# Editing a helical minibinder against a MIP18 family-like protein

The target was a MIP18 family-like domain-containing protein from Lactobacillaceae. Its site combined several helical segments with neighbouring loops. All structures and binding outcomes described here were predicted by computation, and none was measured.

Target sequence: MIGEKMSDKEKEIYNALKTVIDPELTVNLVDLGFIYDIQVEDRTAIIKMTLTIMGCPLTELLNKEITTAVTFVPQIEKCKINLVWYPQWTPDKMSRAARLILGIH

Starting minibinder, 77 residues: NSAERKLRRFIRAVRSIISAFKRAKRRGDREAMIALVRALRRVIREMAKEDLSPDDREVVDFVEIILPRFVEEARAQ

Predicted structure:
């Protein structure tokens, strides 16, 4: 989905996710490359995403912030987060800006 | 040439400010955190004057997007 042309609603959700920042990395989830897919079914946004480690203690905080940002998008009432561990996240999934600011590679 | 050098200085400054901000947060130094937010805002303003390529403008935009989080953290300290 992310490598394909997104619908207008999916773009709105994508932009909303840019406002959600991982507090340890100080980088938004989109620029970190954590968002694998965005789908909308009825008034529910379904976010397929990953994190760098399983059981991260910040997972609950991020779930709340993601849900808040996504449900602020007009006509989106619910947010379902589908946390996956495949494909494995690697630093090359980060945006150029994020890599430059974090000093990676 | 000139814009490229200014962008590299910007990136270096931002990385230094973020590193110092995290250190100030660990020691509970709210005044240092506030000063570093102001420094971050200042370097962003300096780059607003530059004629950057779209790719390089994205780097400045990225820093602008994360700035409010630093403000919130300084306030919460």
């Amino acid at each position: 989905m992310i490598g394909e042309k997104m619908s207008d609603k999916e773009k709105e959700i994508y932009n909303a996710l840019k406002t959600v920042i991982d507090p340890e990395l100080t980088v938004n989830l989109v620029d970190l490359g954590f968002i694998y897919d965005i789908q909308v079914e009825d008034r529910t946004a379904i976010i397929k995403m990953t994190l760098t480690i399983m059981g991260c203690p910040l997972t609950e905080l991020l779930n709340k912030e993601i849900t808040t940002a996504v449900t602020f998008v007009p006509q989106i009432e619910k947010c379902k987060i589908n946390l996956v561990w495949y494909p494995q996240w690697t630093p090359d999934k980060m945006s150029r800006a994020a890599r430059l600011i974090l000093g990676i590679h | 040439n000139s814009a490229e050098r200014k962008l590299r200085r910007f990136i270096r400054a931002v990385r230094s400010i973020i590193s110092a901000f995290k250190r100030a947060k660990r020691r509970g130094d709210r005044e240092a955190m506030i000063a570093l937010v102001r420094a971050l805002r200042r370097v962003i303003r300096e780059m607003a004057k530059e004629d950057l390529s779209p790719d390089d403008r994205e780097v400045v935009d990225f820093v602008e997007i994360i700035l409010p989080r630093f403000v919130e953290e300084a306030r919460a300290q």

Each design was made from, and compared with, the best one so far, called the working design. Edits always refer to the binder, and target residues are identified as such. The starting binder could not be placed reliably on the target.

## Design 1: Arg15Met, Asp56Trp

Arg15 in helix 1 became methionine and Asp56 in helix 3 became tryptophan; neither original residue had assignable contacts. The result was a predicted loss. The binder's placement remained uncertain, so contacts offered no explanation, and the starting sequence was kept.

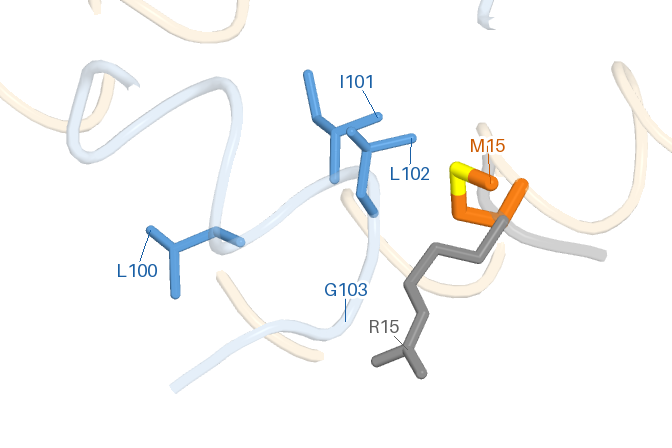
Arg15Met is shown with target Leu100, Ile101, Leu102 and Gly103, with the old side chain gray, the new one orange and target residues blue. The close-ups each come from a single predicted structure, whose polar contacts are dashed; some don't hold up in repeat predictions, and the text doesn't count them.

## Design 2: Asp56Glu

Asp56, with no established partner, was lengthened to glutamate, preserving its charge. This design was inferior by the score and was set aside. It too lacked a dependable pose, leaving the cause unknown.

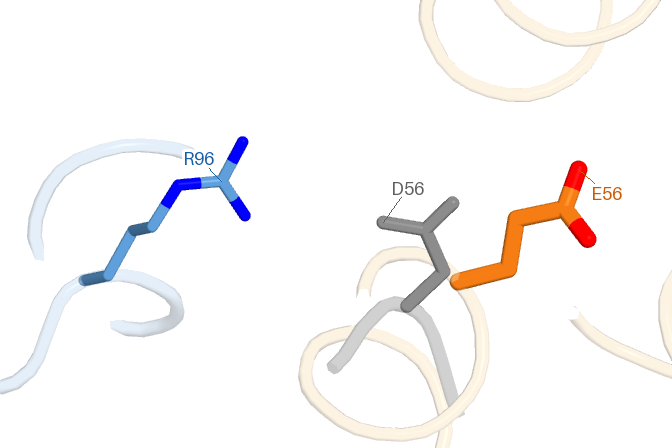
Asp56Glu is shown with target Arg96.

## Design 3: Phe62Asp

Phe62 in helix 3, whose contacts were likewise undefined, traded its aromatic ring for a short acidic side chain. Predicted binding was essentially unchanged. No credible arrangement of the complex emerged, and the starting sequence remained the working design.

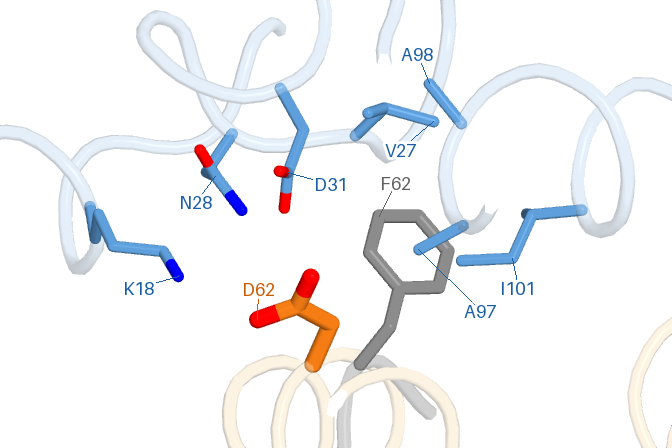
Phe62Asp is shown with target residues including Asn28, Asp31, Ala97 and Ile101.

## Design 4: Phe62Ala

The same Phe62, still without defined contacts, was cut back to alanine. The edit brought a large predicted gain, and this became the working design.

The binder now adopted a well-defined pose, with Ala62 just grazing target Asn28, Asp31, Ala97 and Ile101. Such light contact suggested that alanine helped by making room, letting helix 3 approach where a phenyl ring had obstructed it. Aspartate had also removed the ring, but would probably have buried a negative charge near target Asp31.

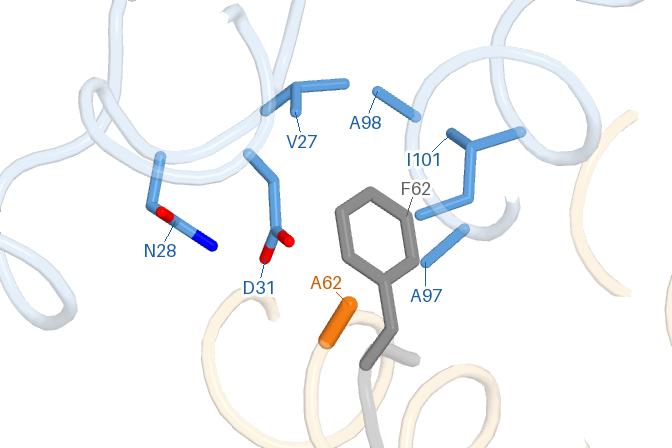
Phe62Ala is shown with target Val27, Asn28, Asp31, Ala97, Ala98 and Ile101.

## Design 5: Ile18Gln, Arg69His, Phe70Asn

Ile18 in helix 1 and Phe70 in helix 3, both resting against target Thr26, became glutamine and asparagine. Arg69 in helix 3, salt-bridged to target Glu65, became histidine. The modelled interface deteriorated, and the edits were dropped.

Gln18 only brushed target Thr26, Asn70 had no lasting contact, and binder Lys22 lost its hydrogen bond to that threonine. His69 lay against target Ile21 and Pro23 without the salt bridge. Loss of the nonpolar cradle around the threonine was a plausible cause, although the three effects could not be separated.

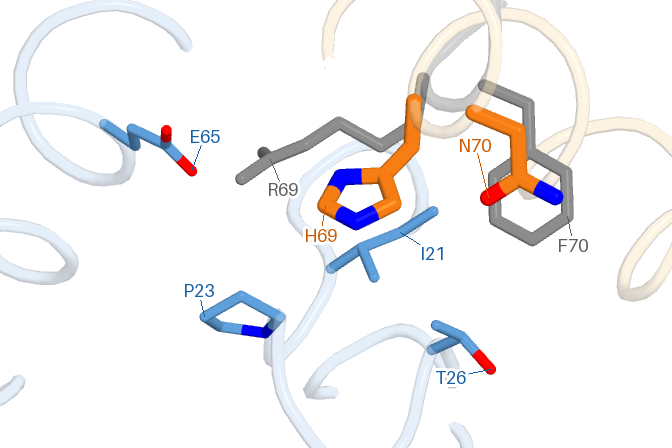
Arg69His and Phe70Asn are shown with target Ile21, Pro23, Thr26 and Glu65.

## Design 6: Val59Pro

Val59 in helix 3, which nestled against target Ala97 and Leu100, was replaced by proline. This was predicted to diminish binding sharply, so valine stayed. Pro59 touched the same residues, and contacts alone did not explain the loss. Proline lacks the backbone amide hydrogen needed for helical hydrogen bonding, and probably strained the helix where it met the target.

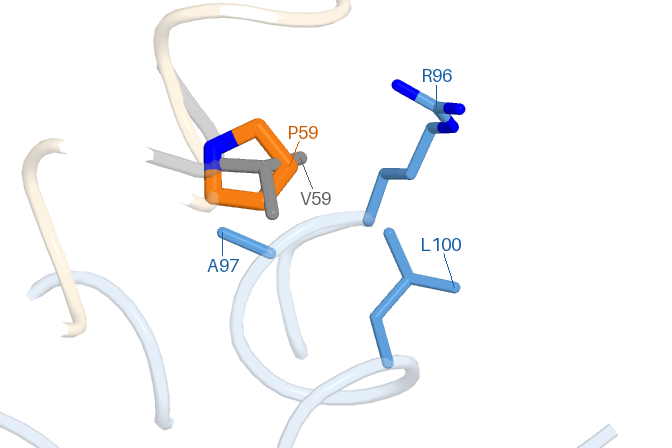
Val59Pro is shown with target Arg96, Ala97 and Leu100.

## Design 7: Asp55Ser, Asp56Asn, Ile65Ala

In helix 3, Asp55 became serine, Asp56 asparagine and Ile65 alanine. Asp55 had made a backbone hydrogen bond to target Arg96, Asp56 had formed a salt bridge with it, and Ile65 had leaned on target Ile21. The combination was a better predicted binder and became the working design.

Ser55 kept the backbone bond and added a further hydrogen bond to target Arg96, while Asn56 replaced the salt bridge with a hydrogen bond. Ala65 made only faint contact with target Lys18 and Ile21. Neutral polar groups apparently served the arginine adequately, and less bulk at binder position 65 may have eased the fit, but no edit could be credited individually.

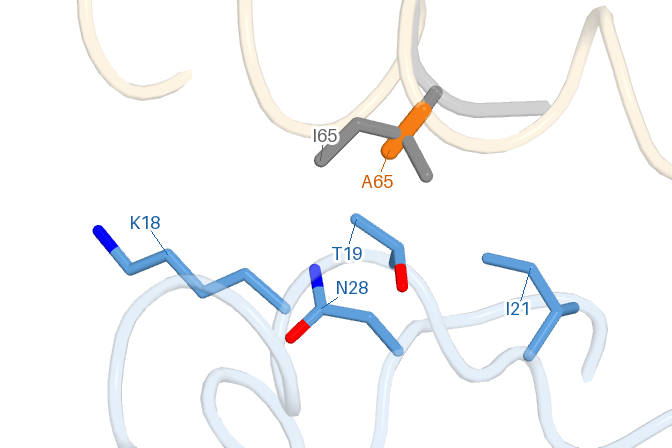
Ile65Ala is shown with target Lys18, Thr19, Ile21 and Asn28.

## Design 8: Asp61Glu

Asp61 in helix 3, which had no persistent target contact, was extended to glutamate. Predicted binding stayed about level, and the edit was not retained. Glu61 did not engage the target either, as might be expected of a conservative change outside the contact face.

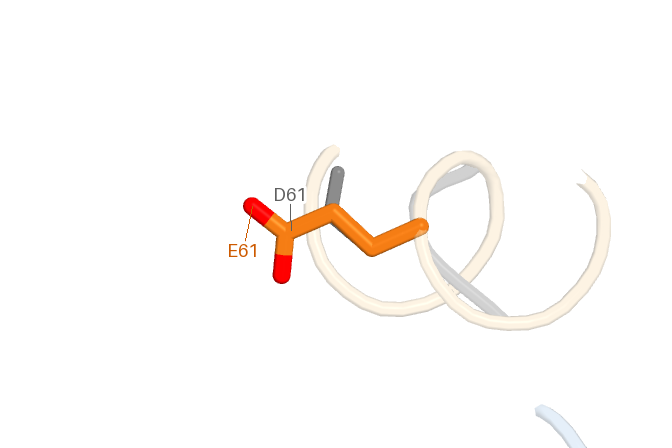
Asp61Glu is shown with no target residue near enough to be drawn.

## Design 9: Asn56Gln, Ala65Ile, Arg69Leu

Asn56, hydrogen-bonded to target Arg96, became glutamine, and Ala65, skimming target Lys18 and Ile21, reverted to isoleucine. Arg69, which lay along target Ile21 and paired with target Glu65, became leucine. A large predicted loss followed, and the working design stood.

The binder could no longer be positioned with confidence. Renewed bulk at binder position 65, together with a branched, nonpolar leucine near the target's glutamate, may have spoiled the fit. Isoleucine had been compatible with a defined pose in design 4, however, so it was unlikely to be the whole explanation.

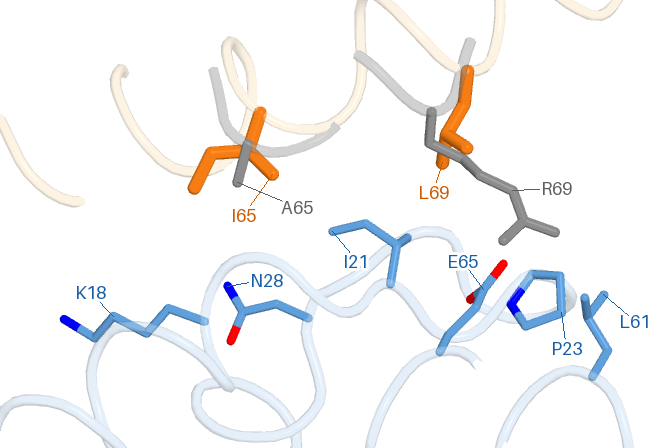
Arg69Leu and Ala65Ile are shown with target residues including Lys18, Ile21, Leu61 and Glu65.

## Design 10: Arg15Lys, Glu58Gln

Arg15 became lysine, and Glu58 in helix 3 became glutamine. The arginine had hydrogen-bonded to the backbone of target Ile101 and rested on target Ile101 and Gly103, whereas the glutamate scarcely reached target Ala97. The pair was far inferior by the score and was discarded.

No reliable pose remained. Lysine preserves arginine's charge but lacks its reach and flat guanidinium group, which may have been needed to engage the target backbone. A contribution from neutralizing Glu58 could not be excluded.

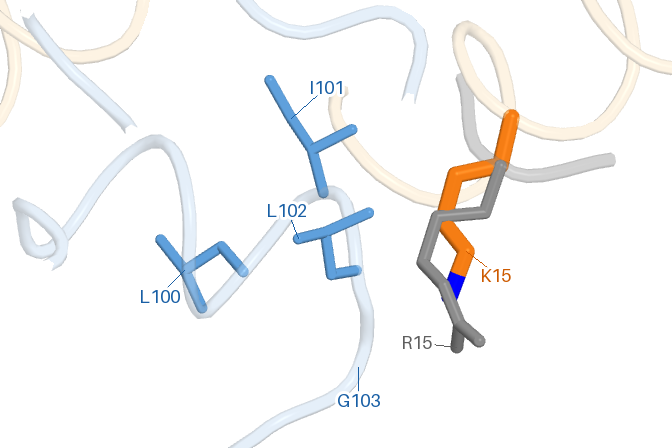
Arg15Lys is shown with target Leu100, Ile101, Leu102 and Gly103.

## Design 11: Arg69Gln

Arg69, in contact with target Ile21 and salt-bridged to target Glu65, was changed to glutamine alone. There was no appreciable predicted gain or loss, and arginine was kept. Gln69 maintained the packing against target Ile21 but gave up the salt bridge. That ion pair therefore seemed dispensable, making its absence an unlikely sole explanation for designs 5 and 9.

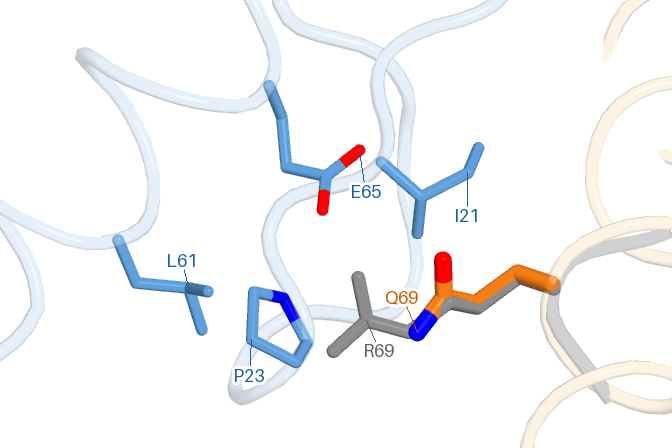
Arg69Gln is shown with target Ile21, Pro23, Leu61 and Glu65.

## Design 12: Ala48Pro

Ala48 in helix 2, which made no sustained contact with the target, became proline. This yielded a poorer predicted binder that was not carried forward. Pro48 also stayed clear of the target, while binder Ile66 gained contact with target Ile101. These contacts did not account for the loss; proline may instead have disturbed the helix supporting the binding face.

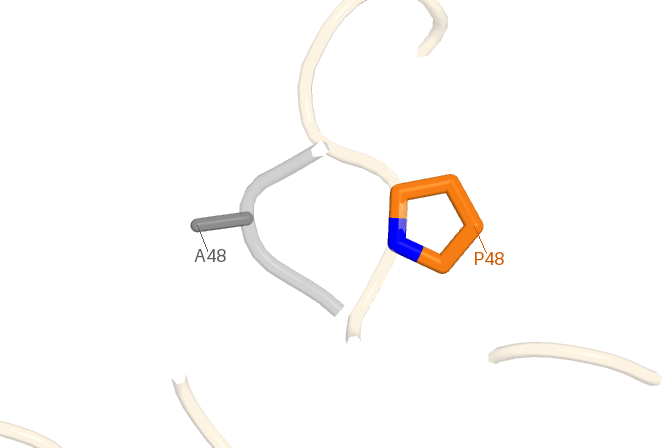
Ala48Pro is shown with the old binder superimposed on the new pose and no target residue close enough to draw.

## Design 13: Lys22Arg, Ala62Asn, Ile66Ala

Lys22 in helix 1, which hydrogen-bonded to target Thr26 and the backbone of target Glu24, became arginine. Ala62, lightly touching target Asn28, Asp31, Ala97 and Ile101, became asparagine. Ile66 in helix 3, set against target Thr26, became alanine. The modelled interface deteriorated severely, and all three edits were rejected.

The placement was too uncertain to assign new contacts. Asparagine may have crowded the space opened in design 4, but reduced packing and altered hydrogen bonding at the target loop were also possible causes.

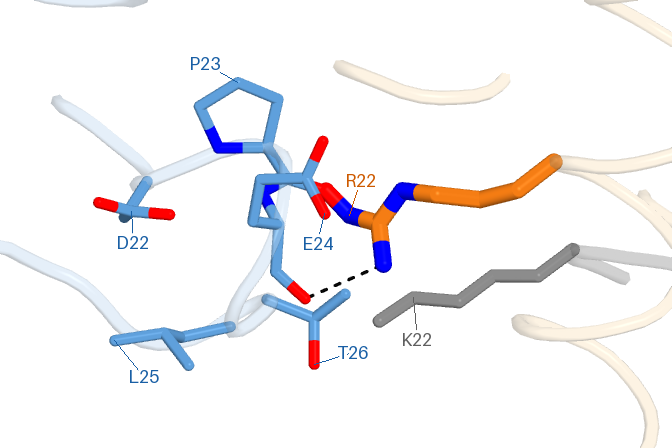
Lys22Arg is shown with target Asp22, Pro23, Glu24, Leu25 and Thr26.

## Design 14: Ser55Asp, Asn56Asp, Arg69Lys

Ser55 and Asn56, both hydrogen-bonded to target Arg96, reverted to aspartate. Arg69, the partner of target Ile21 and Glu65, became lysine. By the score, this design was comparable to the working design, which was retained.

Asp55 kept only the backbone bond to target Arg96, and Asp56 restored the salt bridge. Lys69 reproduced arginine's interactions, while binder Glu72 came close to the similarly charged target Glu65. The result hinted that Ile65Ala had mattered in design 7, although lysine could have masked a cost of the reversions.

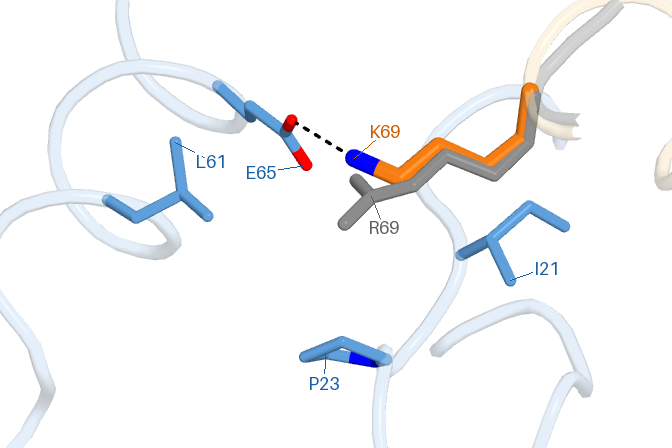
Arg69Lys is shown with target Ile21, Pro23, Leu61 and Glu65.

## Design 15: Ile18Val, Val59Ala, Ile66Lys

Ile18 and Ile66, both in contact with target Thr26, became valine and lysine. Val59, seated on target Ala97 and Leu100, became alanine. Together the edits were predicted to diminish binding greatly, and none was kept.

The complex lost its defined arrangement. Two edits trimmed nonpolar side chains and the third put a charge at a packing position, so both contact patches probably suffered, in unknown proportions.

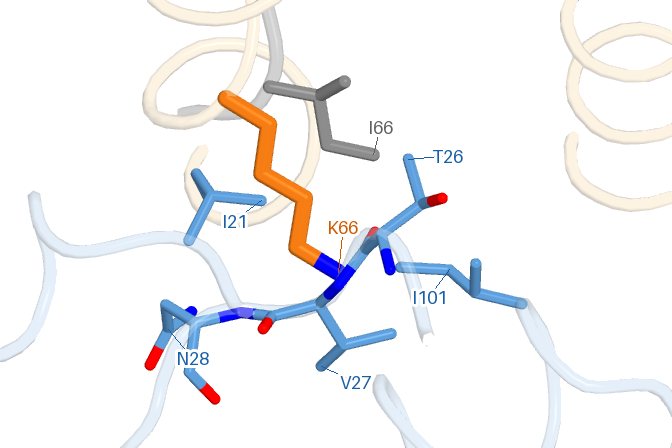
Ile66Lys is shown with target Ile21, Thr26, Val27, Asn28 and Ile101, with the variant overlaid on the earlier design's pose.

## Design 16: Arg8Met, Arg69Lys

Arg8 in helix 1, which had no stable target partner, became methionine. Arg69, lying across target Ile21 and paired with target Glu65, became lysine. The edits were predicted to boost binding, and both entered the working design.

Met8 made a new contact with target Leu100. Lys69 preserved the packing and salt bridge, and binder Glu72 again approached target Glu65. Flexible, nonpolar methionine suits a leucine surface and was the likelier source of the gain, since lysine had brought no evident benefit in design 14. Neither edit was tested alone, however.

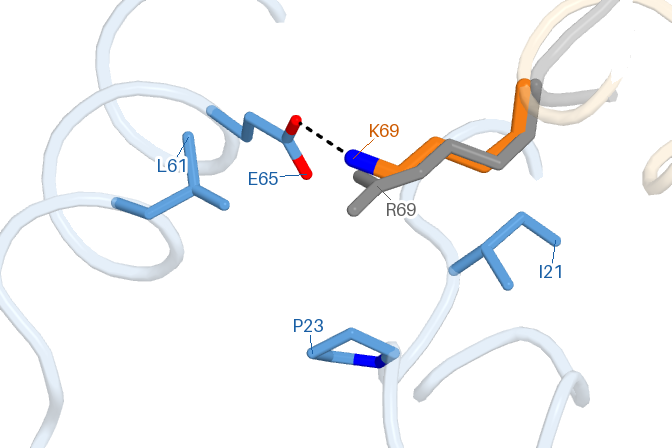
Arg69Lys is shown alongside target Ile21, Pro23, Leu61 and Glu65.

## Design 17: Lys69Gln, Glu72Lys

Lys69, which contacted target Ile21 and formed a salt bridge with target Glu65, became glutamine. Glu72 in helix 3, close to that same acidic residue, became lysine. Predicted binding hardly moved, and the edits were not adopted.

Gln69 still rested on target Ile21, while Lys72 took over the salt bridge. Moving the ion pair and removing the like-charge approach thus offered no net advantage, perhaps because water screened the charges at this edge of the interface.

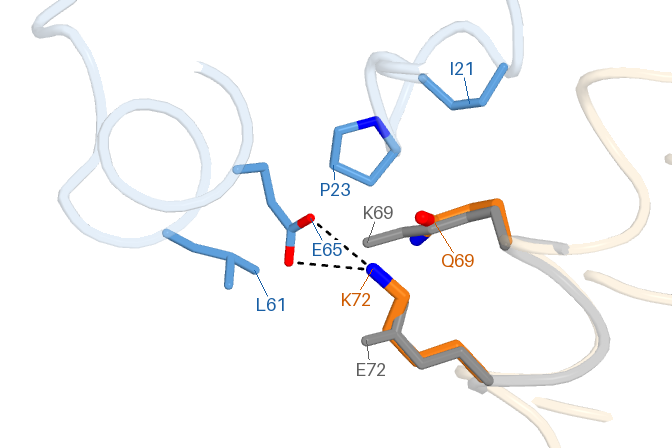
Lys69Gln and Glu72Lys are shown with target Ile21, Pro23, Leu61 and Glu65.

## The final design and the target's preferences

Design 16 was the best overall, carrying Arg8Met, Asp55Ser, Asp56Asn, Phe62Ala, Ile65Ala and Arg69Lys. It was a far better predicted binder than the starting sequence, and its interface was modelled with confidence.

Final sequence: NSAERKLMRFIRAVRSIISAFKRAKRRGDREAMIALVRALRRVIREMAKEDLSPSNREVVDAVEAILPKFVEEARAQ

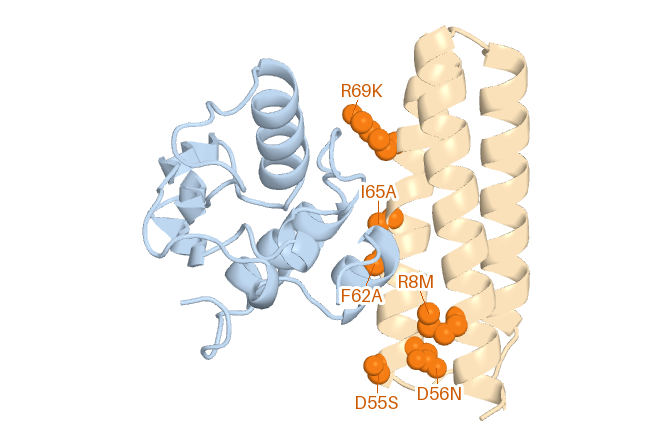
The whole final complex is shown with the target pale blue, the binder pale orange and side chains differing from the start as orange spheres.

The predictions favored nonpolar side chains on binder helices 1 and 3 covering two patches. Binder Met8, Ile11, Val59 and Val63 met the helical surface formed by target Ala97, Leu100 and Ile101, while binder Ile18, Ile66 and Phe70 gathered around the target's loop residue Thr26. Between them, a small nonpolar residue at binder position 62 was the clearest preference. Alanine also appeared suitable at binder position 65, on less direct evidence.

Polar contacts bordered this core. Binder Arg15 bonded to the backbone of target Ile101, and binder Lys22 to target Glu24 and Thr26; designs replacing either fared poorly, though always with other edits present. Target Arg96 accepted short neutral or acidic partners at binder positions 55 and 56. At binder position 69, arginine, lysine and glutamine all supplied a long, polar-tipped side chain against target Ile21, and pairing with target Glu65 added little.

The predictions disfavored bulk or negative charge at binder position 62, proline within the binder's helices even away from the target, and combinations that shrank the nonpolar contact residues or made them polar.